Target, the peroxide stress protein YaaA from Glycomycetaceae: MLILLPPSEGKAGQGDGPPLDLGRLSSPALNPIRELLVDRLVELCADEDAAAKALKLPATQRHYVQANRALRTAPTLAAWELYNGVLYDRLGLGDLPDGEQVLIASPLWGLLRPSDRVPPYRMPMSAKLPGTETLAKLWRPAVAEVLGARDELIVDLRSGAYAQVWGPKDRGVSVRVFKEDADGKRSVVTHMAKATRGDVARALLAGGARPESAADLGDFLAGQGWKVELSEPATRSKPWLLDILNA

Starting design, a 91-residue minibinder: MGPLTFEFGPDSDFMEDAEEYFYELLLTYDVELESFDILYEQFSEFLSIISNGDFTEEEKEEVLETLDVLSRLLHEGDVEAAEEYLISLIQ

A model of the two together, with the target as the first chain:
């Protein structure tokens, strides 16, 4: 089983480790793109107003221009400490065994294992860096090579633009989270979806669950008390869909 | 059932959440990859035209109305109408 997680908007403000060392990161095939993006982001962030516009930073996040300028010198921390949004708060990776079952999507790093050390940063997946392709198009070939080499069941808890980079085929399960009212009407609620993804990931990792199929995953989550609907892949190039229906 | 709808939380990044909601539409209605990439880039451009990341309540309402229109068009399977609608907003 491999669980794919999104990054979080919420991040720790400061690390306590040595500076970034790309040679110590997992998935070394991603390093050429990581190096390119770090260089472009550091260069962009030399001009605060240009950086805030290109990175779509609201006023409350402008301090990230300085954090991004310092990417090569700032103290690092483990990715499991860095990401602290509601998904990661519910998941509690720091209390779980370190293993090869989790990869975290990132616009800047591509994929991180929880123990990979990176500095605080901000770059949304929709950022437009001058002279580059979209981040999704840039990452797609390299991420496809890394994830395409995996042969375990992929439990895809990524959301939004991070899923555009690469999608599992019929070996994988795309997990979606809906609010469902008494009339059966479905809506997406961002906070609920992030919280549920965190709870699902924790149930899988803390319980020692080892689903080998989409059906095993569906049965496990139903046994944990979630209301779930499983749909077969539309084609061999599409994942299974597992819909979690919250009241 | 009717088209998918969305709710925003008070503590979220509205830009990122709006893009995520549009992705949920494209996934929910099984939009093919080529159209998926086109629509996402168009929607992201629309959001940048509306605001630099600090959305007023009026701008948030405009984005929610746009998502609602796109949800209805994609629920009906009318991907071309969704593309034309977004193009009209980007000009």
């Amino acid at each position: 089983m491999l669980i794919l997680l999104p990054p979080s908007e919420g991040k720790a403000g400061q690390g306590d480790g040595p500076p970034l060392d790309l040679g110590r990161l997992s998935s070394p095939a991603l390093n050429p793109i990581r190096e390119l993006l770090v260089d472009r982001l550091v260069e962009l962030c030399a001009d605060e107003d240009a950086a805030a516009k290109a990175l779509k930073l609201p006023a409350t996040q402008r301090h990230y221009v300085q954090a991004n300028r310092a990417l090569r010198t700032a103290p690092t921390l483990a990715a499991w400490e860095l990401y602290n949004g509601v998904l990661y708060d519910r998941l509690g990776l720091g209390d779980l065994p370190d293993g090869e079952q989790v990869l975290i999507a990132s616009p800047l790093w591509g994929l991180l294992r929880p123990s990979d050390r990176v500095p605080p940063y901000r770059m949304p997946m929709s950022a437009k860096l001058p002279g580059t392709e979209t981040l999704a198009k840039l990452w797609r070939p390299a991420v496809a090579e890394v994830l395409g080499a995996r042969d375990e069941l992929i439990v895809d808890l990524r959301s939004g633009a991070y899923a555009q980079v690469w999608g599992p085929k019929d070996r994988g399960v795309s997990v979606r989270v809906f609010k469902e009212d008494a009339d059966g009407k479905r809506s997406v609620v961002t906070h609920m979806a992030k919280a549920t993804r965190g709870d699902v990931a924790r149930a899988l990792l803390a319980g020692g669950a080892r689903p080998e199929s989409a059906a095993d995953l569906g049965d496990f989550l139903a046994g944990q008390g979630w209301k779930v609907e499983l749909s077969e892949p539309a084609t061999r190039s599409k994942p299974w869909l597992l819909d979690i229906l919250n009241a | 059932m009717g088209p998918l709808t969305f709710e925003f939380g008070p503590d979220s990044d509205f830009m990122e959440d709006a893009e995520e909601y549009f992705y949920e539409l494209l996934l929910t209605y099984d939009v093919e990859l080529e159209s998926f990439d086109i629509l996402y880039e168009q929607f992201s451009e629309f959001l940048s035209i509306i605001s630099n990341g600090d959305f007023t309540e009026e701008e948030k309402e405009e984005v929610l109305e746009t998502l609602d229109v796109l949800s209805r068009l994609l629920h009906e399977g009318d991907v071309e109408a969704a593309e034309e609608y977004l193009i009209s907003l980007i000009q």

The binder's strand pairs with the target strand around Val188. Its first helix lies across target Lys56, Gly160 and Thr190, and its second passes target Arg140 and Gln164. The site is rich in lysine and arginine, and the binder is strongly acidic. All structures and binding outcomes here are computed predictions, not laboratory measurements.

## Trial 1: S48D+D54E

Binder Ser48, in the second helix, grazes target Lys56, while loop residue Asp54 rests on target Pro58 and hydrogen-bonds to the Ala59 backbone. It would seem that S48D+D54E leaves predicted affinity about where it was. Asp48 forms a salt bridge with Lys56, but Glu54 only brushes its partners, so gain and loss may cancel. The starting design remains the current lead.

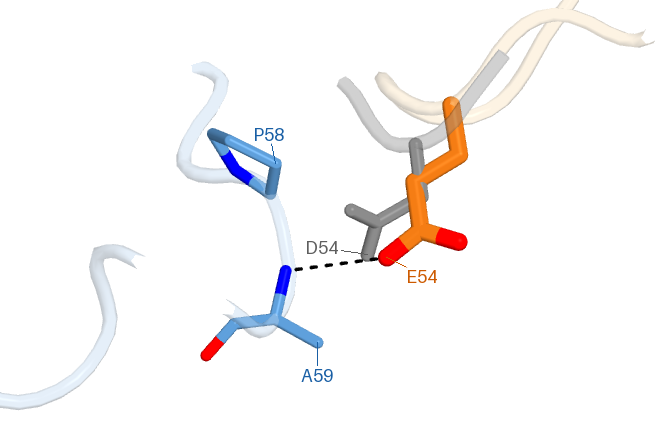
D54E beside target Pro58 and Ala59, with the old side chain gray, the new one orange and target residues blue. Only one of the repeated predictions is pictured each time, with dashes for its possible hydrogen bonds; the text goes by what most predictions agree on, which may be fewer bonds.

## Trial 2: M15E

Binder Met15, in the first helix, lies against target Lys56. With M15E, predicted binding holds steady, and the substitution is not kept. Glu15 retains the contact and adds a salt bridge, perhaps worth little because binder Glu19 already pairs with that lysine.

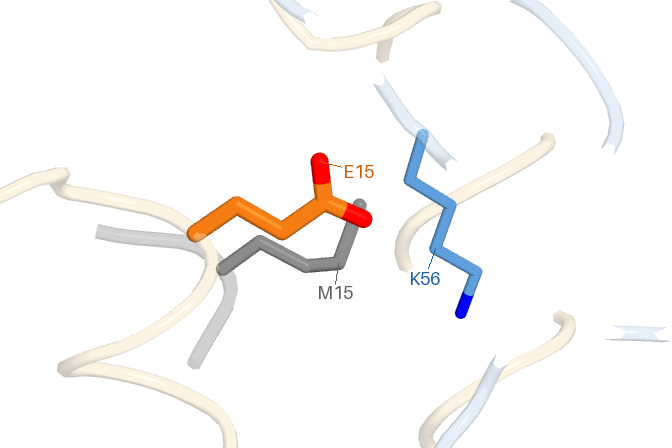
M15E beside target Lys56.

## Trial 3: T5L

Binder Thr5, in the strand, shares a backbone hydrogen bond with target Val188. T5L: no real change in modelled binding, so threonine stays. Leu5 adds a backbone bond to target Arg186 and contact with Ser187, while binder Tyr21 loses its hydrogen bonds to target Thr190. Pairing through the backbone probably tolerates different side chains here.

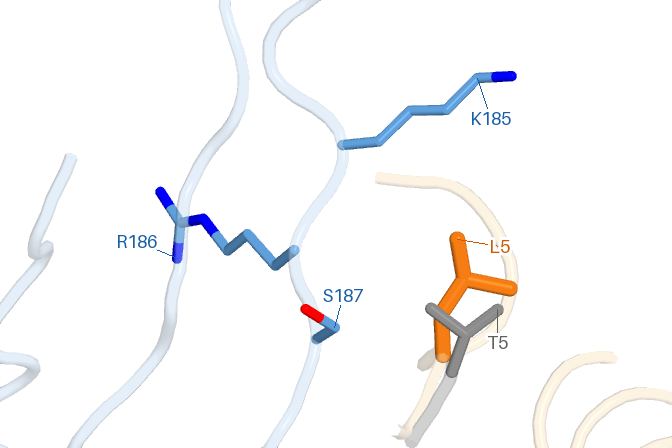
T5L beside target Lys185, Arg186 and Ser187.

## Trial 4: E41Q

Binder Glu41, in the second helix, touches target Thr134. E41Q appears to leave computed affinity much as it was, and is set aside. Gln41 makes the same contact, which suggests that the charge matters little in this design.

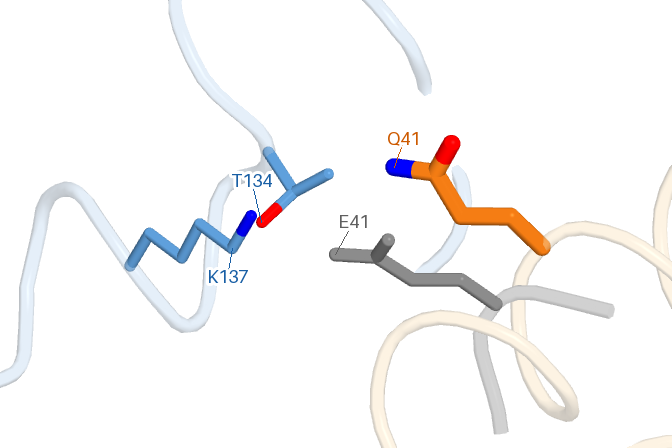
E41Q beside target Thr134 and Lys137.

## Trial 5: E20N+E24R

In the binder's first helix, Glu20 hydrogen-bonds to target Ser159 and Glu24 sits against target Val188. With E20N+E24R, predicted binding weakens sharply, and the pair is dropped. The binder can no longer be placed reliably, so its new contacts are unknown. Removing two acids and adding an arginine near target Arg197 plausibly turns attraction into repulsion, though neither substitution can be blamed alone.

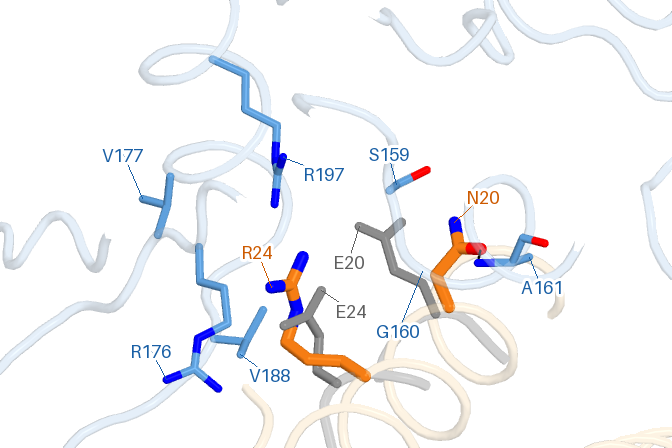
E20N+E24R among target Ser159, Gly160, Arg176, Val188 and Arg197.

## Trial 6: F8Y+L27V

Binder Phe8, in a loop, has no lasting target contact, and Leu27, in the first helix, just reaches target Arg176. F8Y+L27V: a better predicted binder, which becomes the current lead. Tyr8 only skims target Thr190 and Val27 has no steady partner, so their own contacts do not explain the gain. It may come from a shift elsewhere: Thr190 now hydrogen-bonds to binder Glu7 and Asp17 instead of Tyr21, and binder Glu20 pairs with target Arg197.

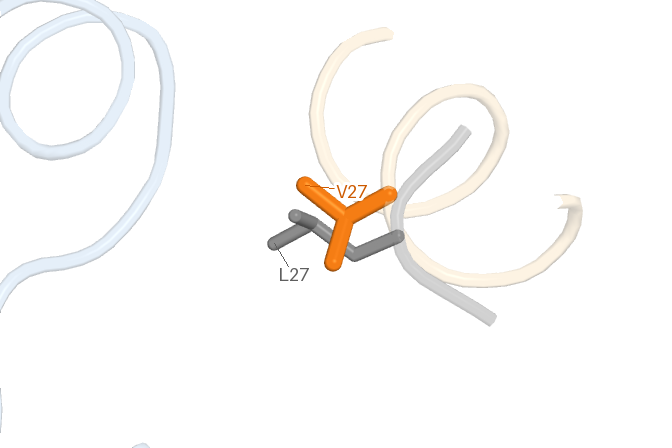
L27V, with no target residue near enough to draw.

## Trial 7: T5E+T28I

Binder Thr5 now pairs through its backbone with target Arg186 and Val188, while Thr28, in the first helix, lightly touches target Arg176 and Phe178. It would seem that T5E+T28I leaves predicted affinity higher, and both are carried forward. Glu5 forms a salt bridge with target Lys185 but loses the bond to Arg186, and Ile28 settles against Phe178. The charge pair, the hydrophobic contact or both could be responsible.

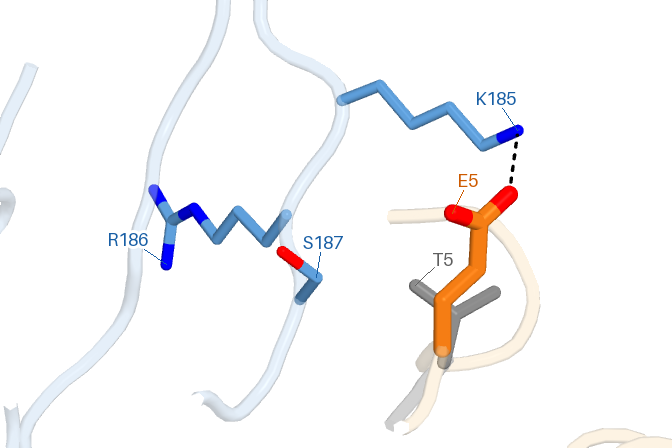
T5E beside target Lys185, Arg186 and Ser187.

## Trial 8: E16D+F36D

Binder Glu16, in the first helix, forms a salt bridge with target Arg122 close to the like-charged Glu9. Binder Phe36, in the second helix, leans on target Gln164. With E16D+F36D, computed binding weakens, so the current lead stands. Asp16 keeps the same partners, whereas Asp36 hardly reaches Gln164. Lost aromatic packing is a likely cost, although the shorter acid at position 16 may contribute.

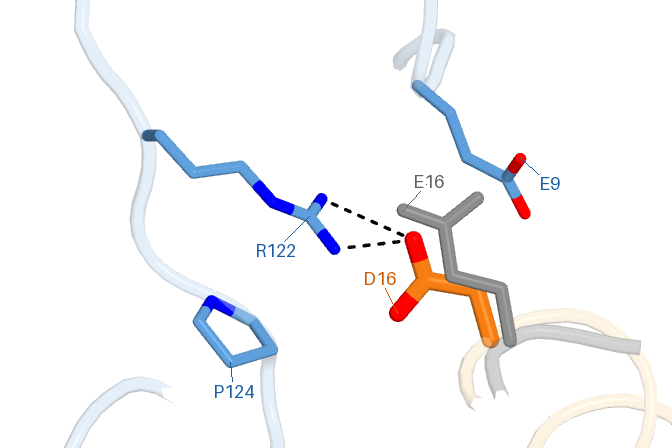
E16D beside target Glu9, Arg122 and Pro124.

## Trial 9: L4V+E5T

Binder Leu4, just before the strand, contacts target Phe178 and Arg186, and binder Glu5 pairs with target Lys185. L4V+E5T: a better binder by prediction, and the new current lead. Val4 keeps both contacts and adds target Ser187, while the restored Thr5 regains its backbone bond to Arg186. The Lys185 salt bridge thus seems dispensable. Both new residues are beta-branched, which may favor the extended backbone needed for strand pairing.

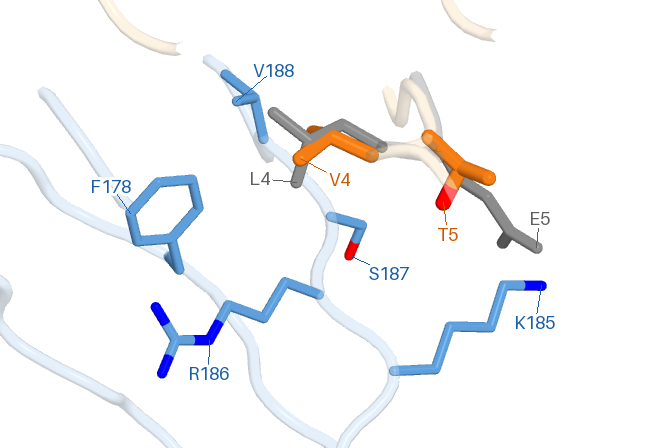
L4V+E5T beside target Phe178 and Lys185 through Val188.

## Trial 10: E7S

Binder Glu7, in the strand, forms a salt bridge with target Lys179, hydrogen-bonds to Ser187 and lies on Val189, while its backbone pairs with Val188 and Thr190. E7S appears to leave modelled affinity lower, and is not kept. Ser7 preserves only the backbone bonds, which implies that glutamate's reach, charge or both add to the pairing.

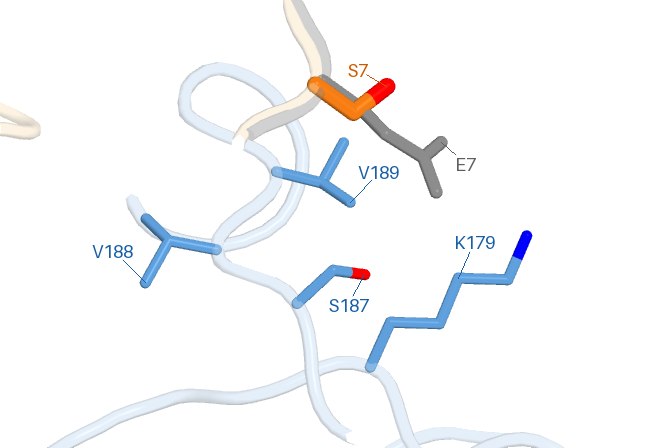
E7S beside target Lys179, Ser187, Val188 and Val189.

## Trial 11: Y40A

Binder Tyr40, in the second helix, hydrogen-bonds to the backbone of target Met125 and Ser126, and presses against them, Ala161 and Gln164. With Y40A, predicted binding improves, and this variant becomes the current lead. Ala40 merely grazes Gln164, and binder Glu20 regains contact with target Thr190. The contacts do not readily explain the result. Possibly the bulky ring keeps the helices from seating comfortably.

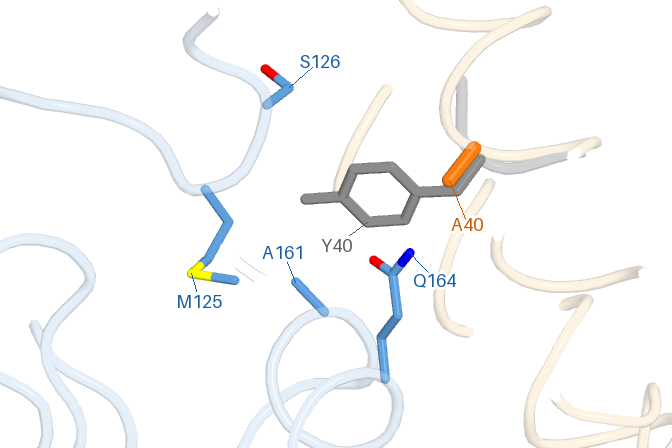
Y40A beside target Met125, Ser126, Ala161 and Gln164.

## Trial 12: L33A+A40L

In the binder's second helix, Leu33 rests on target Arg140 and Ala40 brushes target Gln164. L33A+A40L: a far worse predicted binder, which is discarded. Ala33 has no steady contact, Leu40 lies against Gln164, and binder Glu20 loses its salt bridge to target Lys194. Lost packing at position 33, renewed bulk at 40 or both may be the cause.

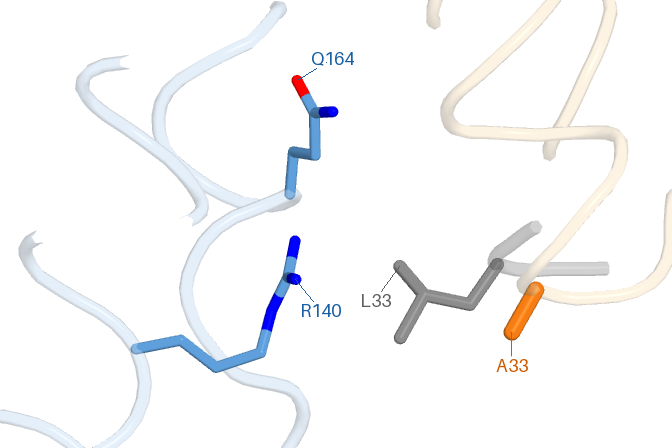
L33A beside target Arg140 and Gln164.

## Trial 13: T5I+E20P

Binder Thr5 makes backbone bonds to target Arg186 and Val188, while binder Glu20 touches target Thr190 and pairs with Lys194. It would seem that T5I+E20P leaves computed affinity lower, so neither is kept. Ile5 gains contact with target Ser187 but loses the Arg186 bond, and Pro20 has no stable partner. Proline is the likelier culprit, since it removes a charge pair and tends to distort helices, but it is not tested alone.

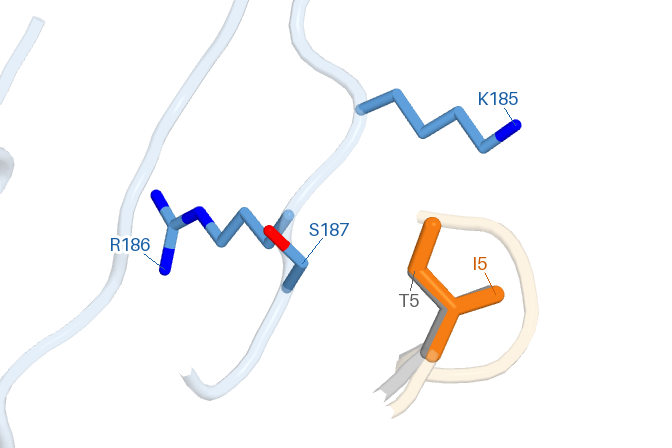
T5I beside target Lys185, Arg186 and Ser187.

## Trial 14: E7T+Y8N

Binder Glu7 engages target Lys179 and Ser187 through Thr190, while binder Tyr8 just reaches Thr190. With E7T+Y8N, modelled binding weakens, and the current lead is unchanged. Thr7 keeps only the backbone bond to target Val188, and Asn8 makes no lasting contact. As with E7S, a short neutral side chain seems a poor replacement for glutamate, though losing the ring at position 8 could also matter.

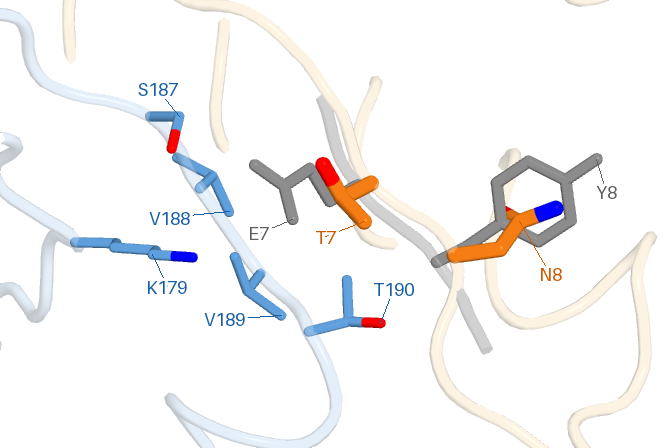
E7T+Y8N beside target Lys179 and Ser187 through Thr190.

## Trial 15: E7Q+A40H

Binder Glu7 supplies the salt bridge to target Lys179, and binder Ala40 sits at the edge of target Gln164. E7Q+A40H: a much worse binder by prediction, and not carried forward. Gln7 keeps all of glutamate's contacts except the salt bridge, while His40 presses on target Ser126 and Gln164. The result fits both a need for charge at position 7 and crowding at 40, without separating them.

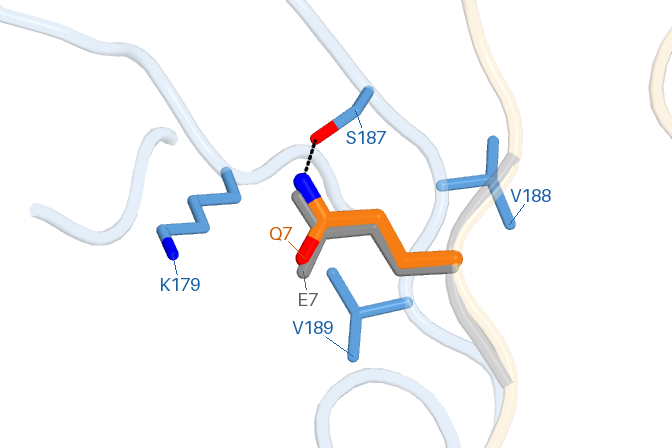
E7Q beside target Lys179, Ser187, Val188 and Val189.

## The final design and what the target favors

The best design overall, from trial 11: MGPVTFEYGPDSDFMEDAEEYFYELLVIYDVELESFDILAEQFSEFLSIISNGDFTEEEKEEVLETLDVLSRLLHEGDVEAAEEYLISLIQ

It differs from the start by L4V+F8Y+L27V+T28I+Y40A and is predicted to bind far better, with a confidently modelled interface.

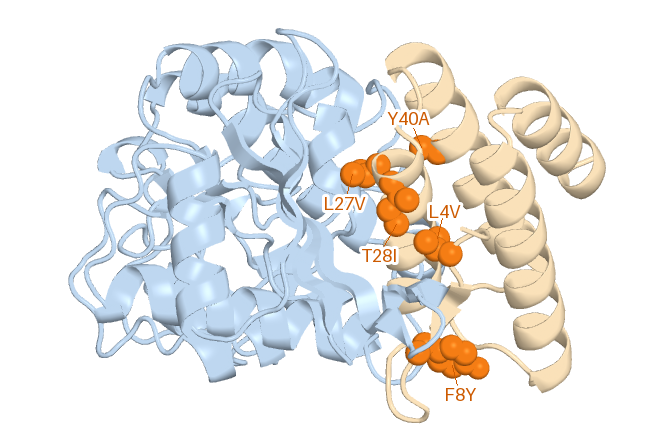
The final complex, with the target pale blue, the binder pale orange and side chains that differ from the start as orange spheres.

The predictions favor a binder strand paired with the target backbone at Arg186, Val188 and Thr190. Binder position 7 does best as glutamate, which reaches target Lys179. Position 5 is more tolerant, and Val4 with Thr5 is a favored pair.

In the binder's helices, the predictions favor acids at 20 and 24, facing target Lys194 and Arg197. They also favor hydrophobic side chains at 28, 33 and 36, against target Phe178, Arg140 and Gln164 respectively, along with the binder's Tyr8 and Val27. These preferences all rest on paired substitutions, whereas the benefit of alanine over tyrosine at position 40 is seen in isolation.

Changes to avoid are bulk at 40, neutral residues at 7, proline at 20, and trading away the acids at 20 and 24. Extra contacts alone are a poor guide: neither added salt bridge to target Lys56 comes with better predicted binding, while removing the well-connected binder Tyr40 does.